Side-chain replacements in a minibinder for a Kordiimonas acyl-CoA thioesterase

Target, a Kordiimonas acyl-CoA thioesterase or possibly one domain of it: MAGRIFTRKQLIRHGHTDPAGIVYYPRYFEMINDTVEDFFREAMERPFGQMHTVEKIGVPTVQIAVEFQKPSYCDDMLDMGLVIERLGKSSATICVKALCGGEVRLSAILTIVQTNLETMKSIPFSGPMRVMLSEYVVDTGQSETI

Starting minibinder, 65 residues: SQKIPLAFLAEAARPFRGELPRIEITPNIFPDEPDAGVLTVTVTLGDREVTLRKEKKPGEDISLN

Predicted starting complex, target first:
């Protein structure tokens, strides 16, 4: 069933904020990366430690864009939501949104590429992996179903 | 292998402190691509734009995950 959303809670801590009391931009990128890693560990059953050190496979981000919409403050609890916008042969375009009490704080779009870490060549997702990833692809109008 | 160059992101975003910009990062980690080994950060708000580039030092990991 397509359209699942992976969610992860992120507490905004004092160390995330600048002197003005709002989250410092670079810390959001760490939170987005953590969300992707948690998605792979929890939803894809592919913990990065195992992938990187034993299999020598990674899913590095090749491009990320973040649009900040509202500041976040210490003690905010963010819901980090992840969906796959498009699933390619070796790549996925991922959308991550951070919500606080239903209010969107940022929207991120990023592309990952499954990669052999020894050769730096892309690796197609396996059939089983594609089935699992497909559960998180938005809507049924994706071109691969044609 | 995640390494976020926080100081570099902060430098690029400094002119936009307290505002709500768009930030785009391209790590260029594949050896066969143009600009291989050059981390690019672009920060935009309306018609304002700052782009900074950083060459990867030997042994440095500039990937985002």
């Amino acid at each position: 069933m397509a359209g699942r959303i992976f969610t992860r809670k992120q507490l905004i801590r004092h160390g995330h904020t600048d002197p003005a009391g709002i989250v410092y931009y670079p810390r959001y990128f760490e939170m987005i990366n953590d969300t992707v890693e948690d998605f792979f560990r929890e939803a894809m059953e592919r913990p990065f430690g195992q992938m990187h050190t034993v299999e020598k496979i990674g899913v590095p981000t090749v491009q990320i864009a973040v649009e900040f919409q509202k500041p976040s403050y210490c003690d905010d609890m963010l819901d980090m939501g992840l969906v796959i916008e498009r699933l390619g042969k070796s790549s996925a375009t991922i959308c991550v949104k951070a919500l606080c009490g239903g209010e969107v704080r940022l929207s991120a779009i990023l592309t990952i590429v499954q990669t052999n870490l020894e050769t730096m060549k892309s690796i197609p997702f396996s059939g089983p992996m594609r089935v699992m990833l497909s559960e998180y692809v938005v809507d049924t109008g994706q071109s691969e179903t044609i | 292998s995640q390494k976020i160059p926080l100081a570099f992101l902060a430098e690029a975003a400094r002119p936009f402190r307290g505002e709500l910009p768009r930030i785009e990062i391209t790590p260029n980690i594949f050896p066969d691509e143009p600009d291989a080994g050059v981390l690019t950060v672009t920060v935009t708000l309306g018609d304002r734009e700052v782009t900074l580039r950083k060459e990867k030092k030997p042994g440095e990991d500039i990937s985002l995950n």

The site joins a target strand, V62 through F68, to a helical surface bearing Y25, P26, F29, E30 and N33. The binder's first strand pairs with the target strand through backbone hydrogen bonds, and its first helix rests on the helical surface. The binder loop at 29–32 reaches toward target V113, T115, M120 and K121, and the C-terminus lies by target V59–T61.

Every structure here is computed, and every binding outcome is inferred from those models without measurement. Each mutant is built on and compared with the template, the best design so far. Replacements always refer to the binder.

F16R+P27G greatly reduces predicted binding. In the loop after the helix, R16 loses the backbone hydrogen bond that F16 makes to target Y25, and binder E19 and P21 also lose contacts with that tyrosine. In the first strand, G27 trades proline's packing on target V62 for a backbone hydrogen bond. Loosening around Y25 or glycine's flexibility could be responsible, and the pair cannot separate them. The starting design remains the template.

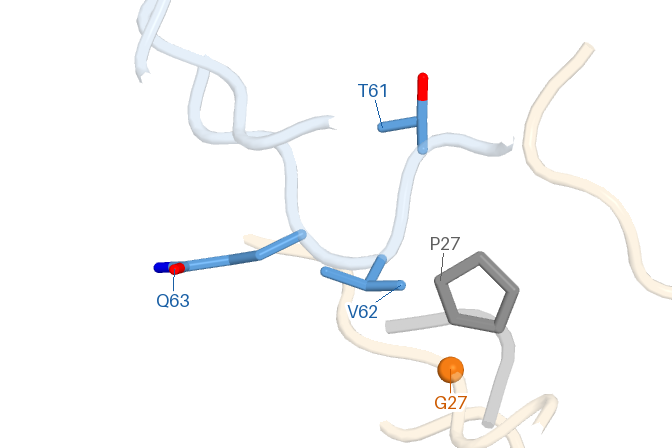
P27G beside target T61, V62 and Q63, with the old side chain in gray, the new in orange and target residues in blue. Here and below, any dashes link polar atoms that lie close in one sampled model; a bond that most other predictions lack is treated as absent in the text.

With P5A+K57E, predicted binding is improved, and this mutant becomes the template. Neither position, one in the helix and one in a loop, holds a steady target contact before or after. Binder L6 gains packing on target F29, while binder I29 and F30 lose some of theirs. Alanine generally suits a helix, but these mixed contact changes do not explain the gain or assign it to either replacement.

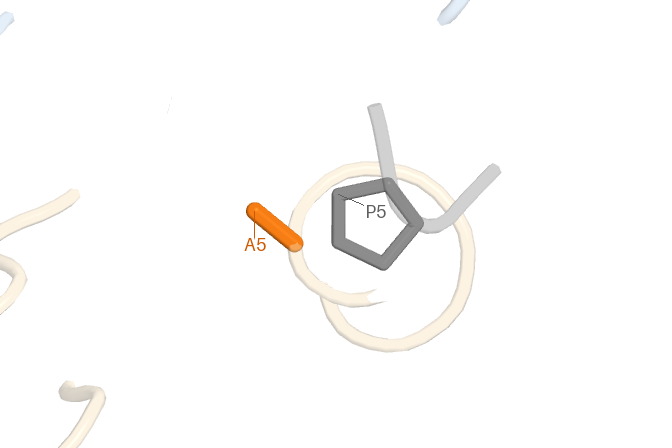
P5A, with no target residue near enough to be drawn.

A13N+P21K lowers predicted binding and is dropped. A13 in the helix and P21 just before the strand both pack on target Y25. N13 only grazes the ring, and K21 keeps the backbone bond to target F68 but packs on neither aromatic residue. Binder L9 also leaves target P26 and F29. Polar asparagine may fit poorly against the ring and displace the helix, although its effect is not isolated.

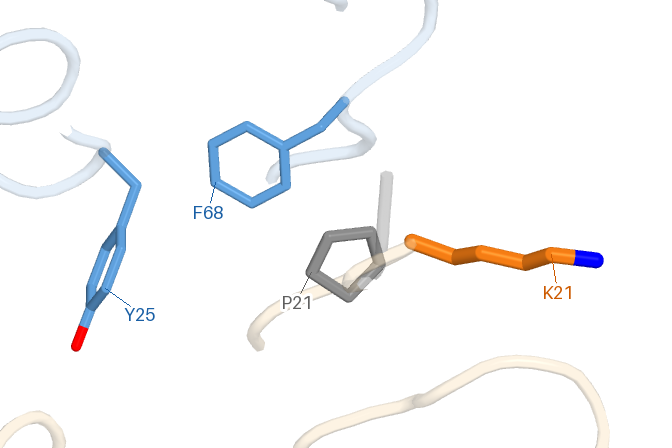
P21K beside target Y25 and F68.

K3E leaves predicted binding essentially unchanged, and K3 stays. Neither lysine nor glutamate at this early helix position makes a steady target contact, which probably explains why reversing the charge matters so little.

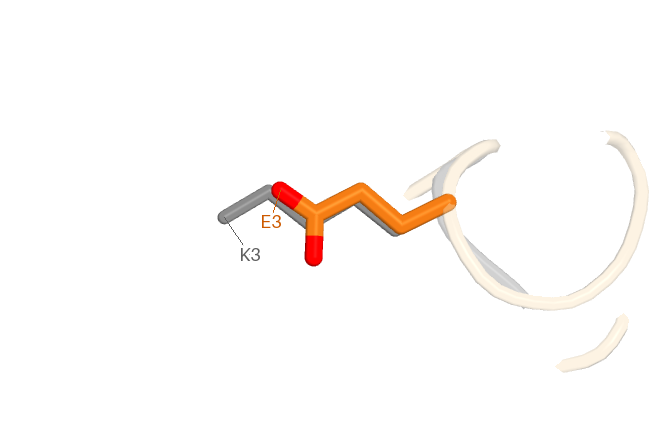
K3E, with no target residue close enough to show.

Predicted binding is also about the same with E19Q, which is not adopted. This loop residue hydrogen-bonds to target Y25 through its backbone. Glutamine preserves that bond, so the negative charge appears dispensable.

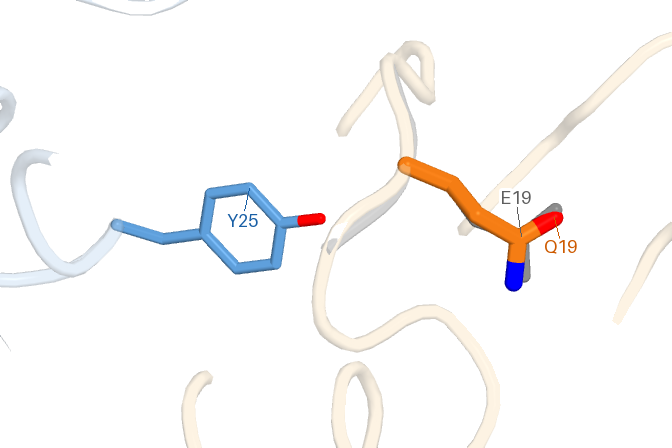
E19Q next to target Y25.

L20E makes no appreciable difference to predicted binding, and the template keeps leucine. L20, in the loop leading into the strand, packs on target F68, Q69 and K70. Glutamate retains the first two, plausibly through the nonpolar stem of its side chain. It loses K70 and forms no salt bridge with it, despite the opposite charge.

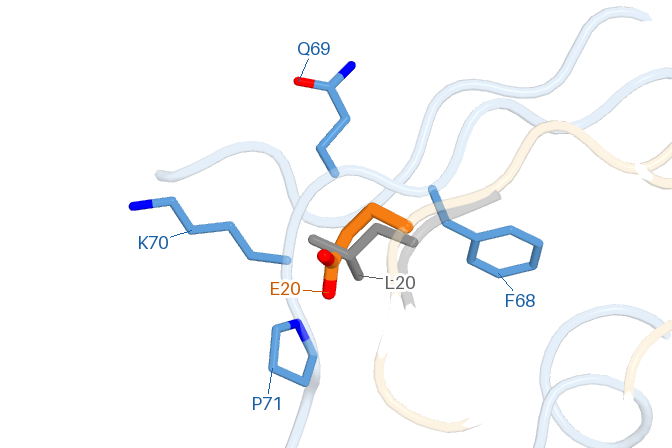
L20E with target F68, Q69, K70 and P71.

With L20I, predicted binding is reduced, so L20 stays. Isoleucine also keeps target F68 and Q69 and loses K70. Because glutamate does the same without penalty, the contacts do not account for the decline. Isoleucine branches right next to the backbone, unlike the other two, and may fit this loop's conformation less well.

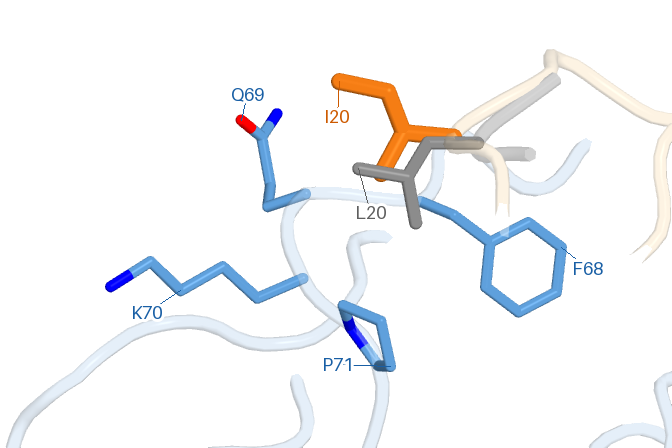
L20I with target F68, Q69, K70 and P71.

L9V+F16L reduces predicted binding and is set aside. L9 extends from the helix to pack on target P26 and F29, whereas the shorter valine only brushes F29. L16 preserves the backbone bond to target Y25. Lost hydrophobic reach at 9 is the more evident explanation, and valine is also a poorer helix former, but a cost from F16L cannot be excluded.

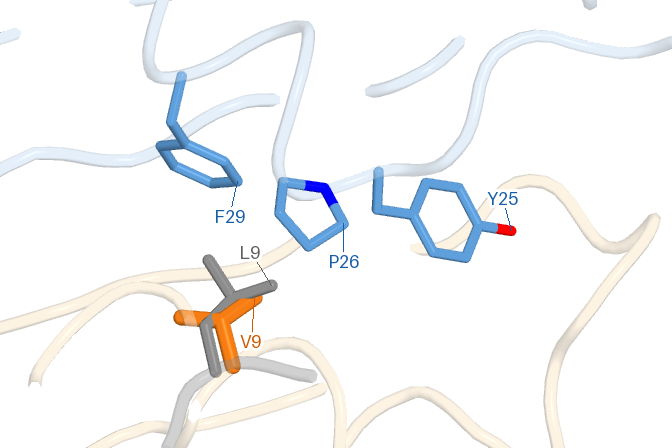
L9V facing target Y25, P26 and F29.

For P21D+T26W, predicted binding is about level, and neither replacement is kept. D21 retains the backbone bond to target F68 but gives up proline's packing there and on Y25. In the strand, W26 packs on target Q63, which threonine hardly reaches. Binder L20 shifts from target F68 and Q69 to Y25, binder I29 regains target P60 and M120, and binder F16 loses its bond to Y25. Gains may offset losses, but proline at 21 is evidently not indispensable in the models.

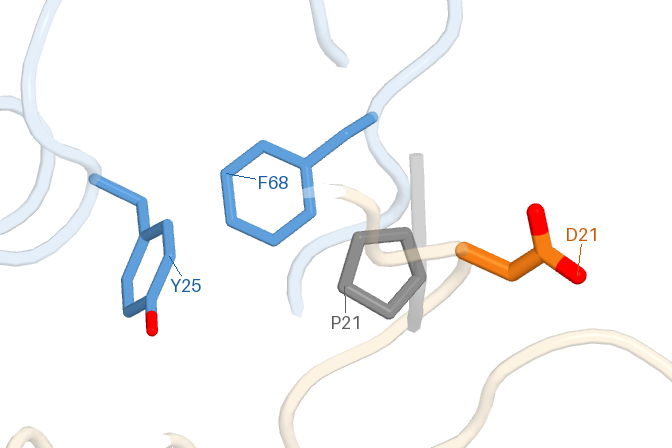
P21D beside target Y25 and F68.

A13M lowers predicted binding, and alanine is retained. Methionine still packs on target Y25, but binder F16 loses its backbone bond to the tyrosine and binder I23 loses its packing on it. The longer side chain seems to crowd a space shared by helix, loop and strand. Together with the A13N-containing mutant, this suggests that position 13 needs to be small.

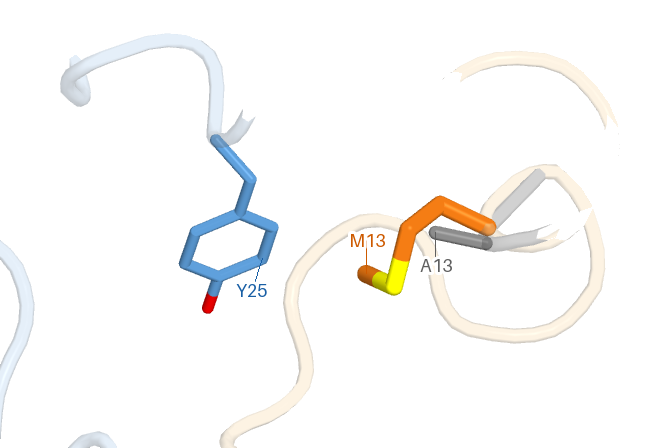
A13M against target Y25.

Predicted binding holds steady with E24A, which is not carried forward. In the strand, E24 hydrogen-bonds to target Q63 and packs on Q63 and A65, while alanine keeps only the A65 contact. The hydrogen bond apparently adds little, as is common when water can serve both partners equally well.

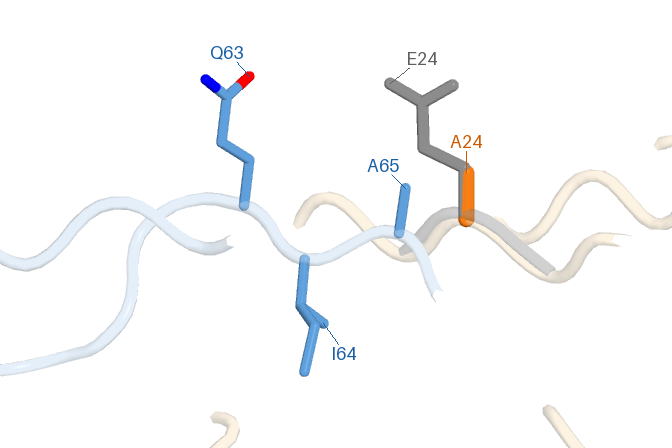
E24A across from target Q63, I64 and A65.

With E24P+N65Q, predicted binding is sharply reduced, and the mutant is discarded. The template's E24 engages target Q63 and A65, and its terminal N65 hydrogen-bonds to the backbone of target V59 and T61 and packs on P60. The mutant cannot be placed on the target with confidence, so its contacts are unknown. Since alanine is tolerated at 24, losing glutamate is an unlikely cause. Proline may distort the strand between binder I23 and I25, both of which pair with the target backbone, though N65Q could contribute.

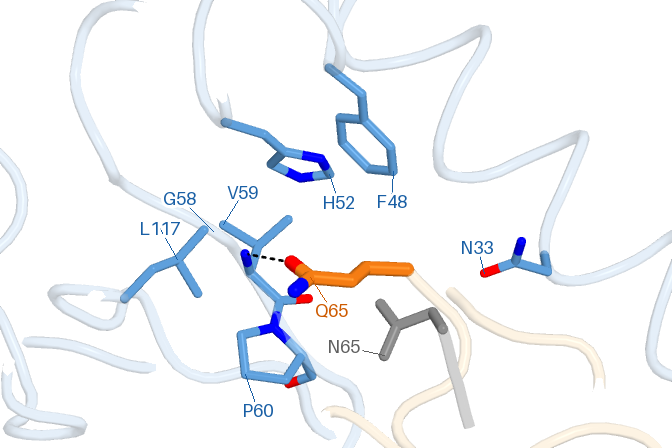
N65Q among target residues including N33, H52, V59 and P60.

V38T improves predicted binding and joins the template. Position 38 lies in the second strand and has no steady target contact as either residue. Elsewhere, binder I29 gains packing on target P60, and binder F30 on target V62 and T115. Threonine keeps valine's strand-friendly branched shape while adding a hydroxyl, and it may act indirectly by helping that loop settle on the target.

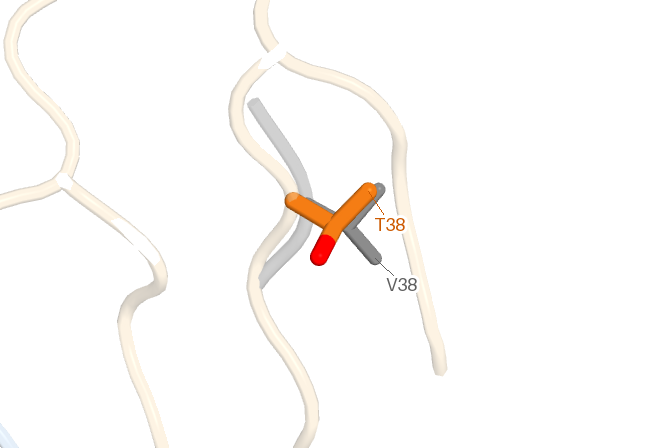
V38T, with no target residue within drawing range.

N65F yields roughly unchanged predicted binding, so asparagine stays. Phenylalanine gives up the hydrogen bonds to the backbone of target V59 and T61, keeps P60 and adds packing on H52. Binder R22 also loses its packing and salt bridge with target E67. Aromatic packing may compensate for the polar contacts, or the terminus may simply contribute little.

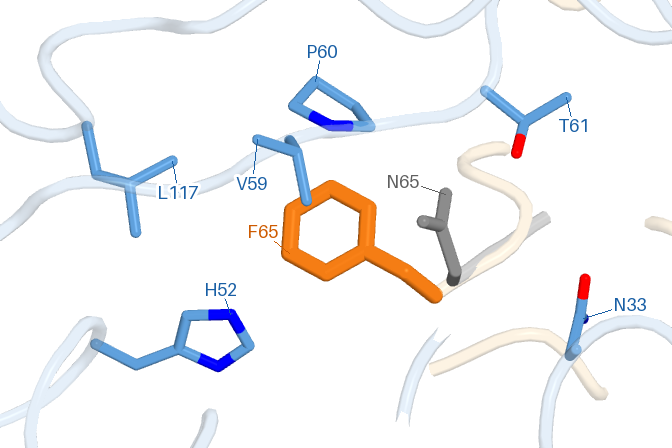
N65F near target residues including H52, V59, P60 and T61.

Predicted binding is improved by L6A+F8L, and both replacements enter the template. In the helix, L6 packs on target F29 and E30, whereas A6 only skims P26. Position 8 has no steady target contact either way. Lost packing does not explain a gain. Smaller side chains might let the helix seat more comfortably, but neither replacement is tested alone.

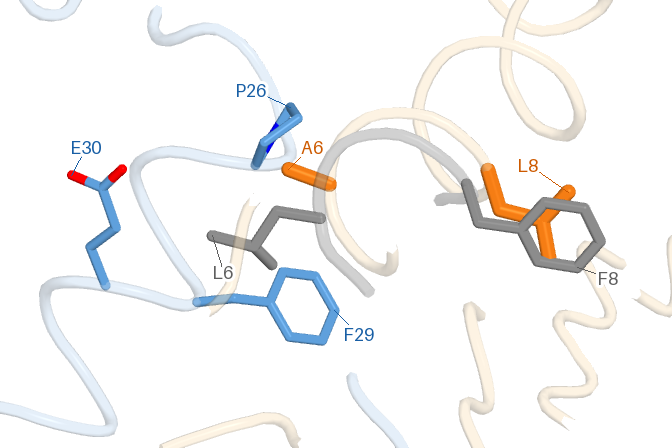
L6A and F8L, with target P26, F29 and E30.

Q2W leaves predicted binding about where it is and is not kept. At the start of the helix, Q2 packs on target E30 and hydrogen-bonds to N33. Tryptophan spreads over target P26, F29 and E30 and hydrogen-bonds to E30 instead. Meanwhile, binder N65 loses its contacts with target V59, P60 and T61, so the broader packing may be offset at the other terminus.

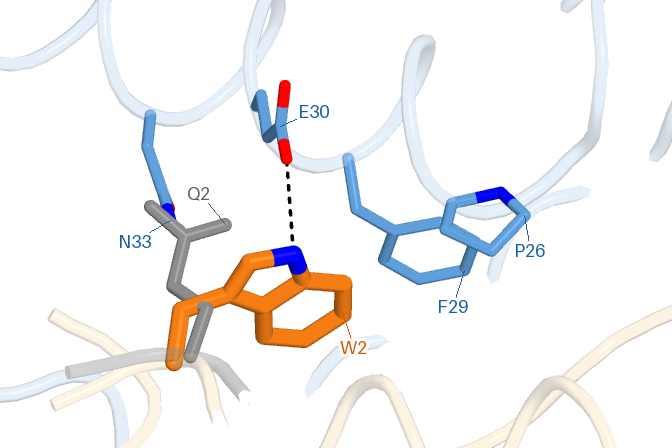
Q2W with target P26, F29, E30 and N33.

F30L reduces predicted binding, and the template is left as it is. Binder F30 reaches from its loop to pack on target V62, V113, T115 and M120. Leucine makes no steady target contact, and neighboring binder I29 also loses target P60 and M120. Hydrophobicity alone seems insufficient here, and the ring's length and breadth probably anchor the loop.

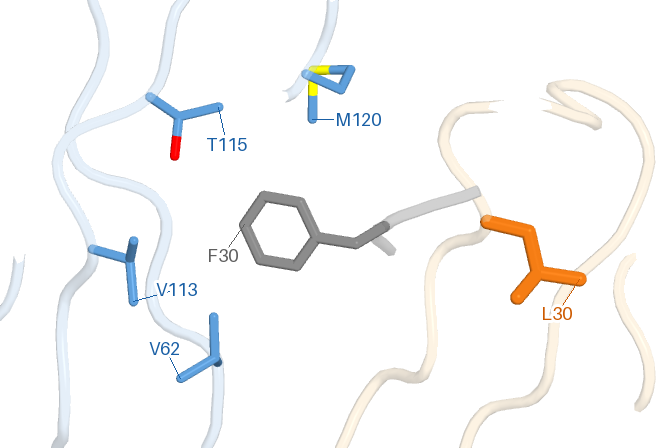
F30L with target V62, V113, T115 and M120.

The best design overall carries P5A+L6A+F8L+V38T+K57E. Its predicted binding is greatly improved over the start, and its interface is modelled with confidence.

Final minibinder: SQKIAAALLAEAARPFRGELPRIEITPNIFPDEPDAGTLTVTVTLGDREVTLRKEKEPGEDISLN

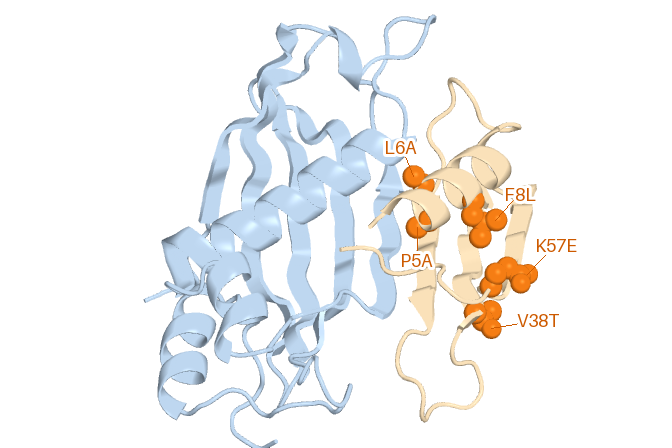
The final complex, with the target in pale blue, the binder in pale orange and the side chains that differ from the start as orange spheres.

For this target, the predictions favor a regular binder strand, with the backbone of positions 21, 23 and 25 paired to target F68, V66 and I64. Binder I23 and I25, never replaced here, supply hydrophobic packing around target F29. On one side, the models prefer a large aromatic residue at binder 30 for the V62, V113, T115 and M120 patch. On the other, they prefer a small residue at 13 against target Y25 and, less certainly, leucine's reach at 9 toward target P26 and F29.

Binder positions 2, 3, 19, 24 and 65 tolerate the single replacements tried, and 20 accepts leucine or glutamate. The predictions argue against bulk at 13, isoleucine at 20 and leucine at 30. On the evidence of double mutants only, they also discourage proline at 24 and combining arginine at 16 with glycine at 27. All the retained replacements end up with little or no target contact, so the predictions favor preserving the central interface while tuning the residues that support it.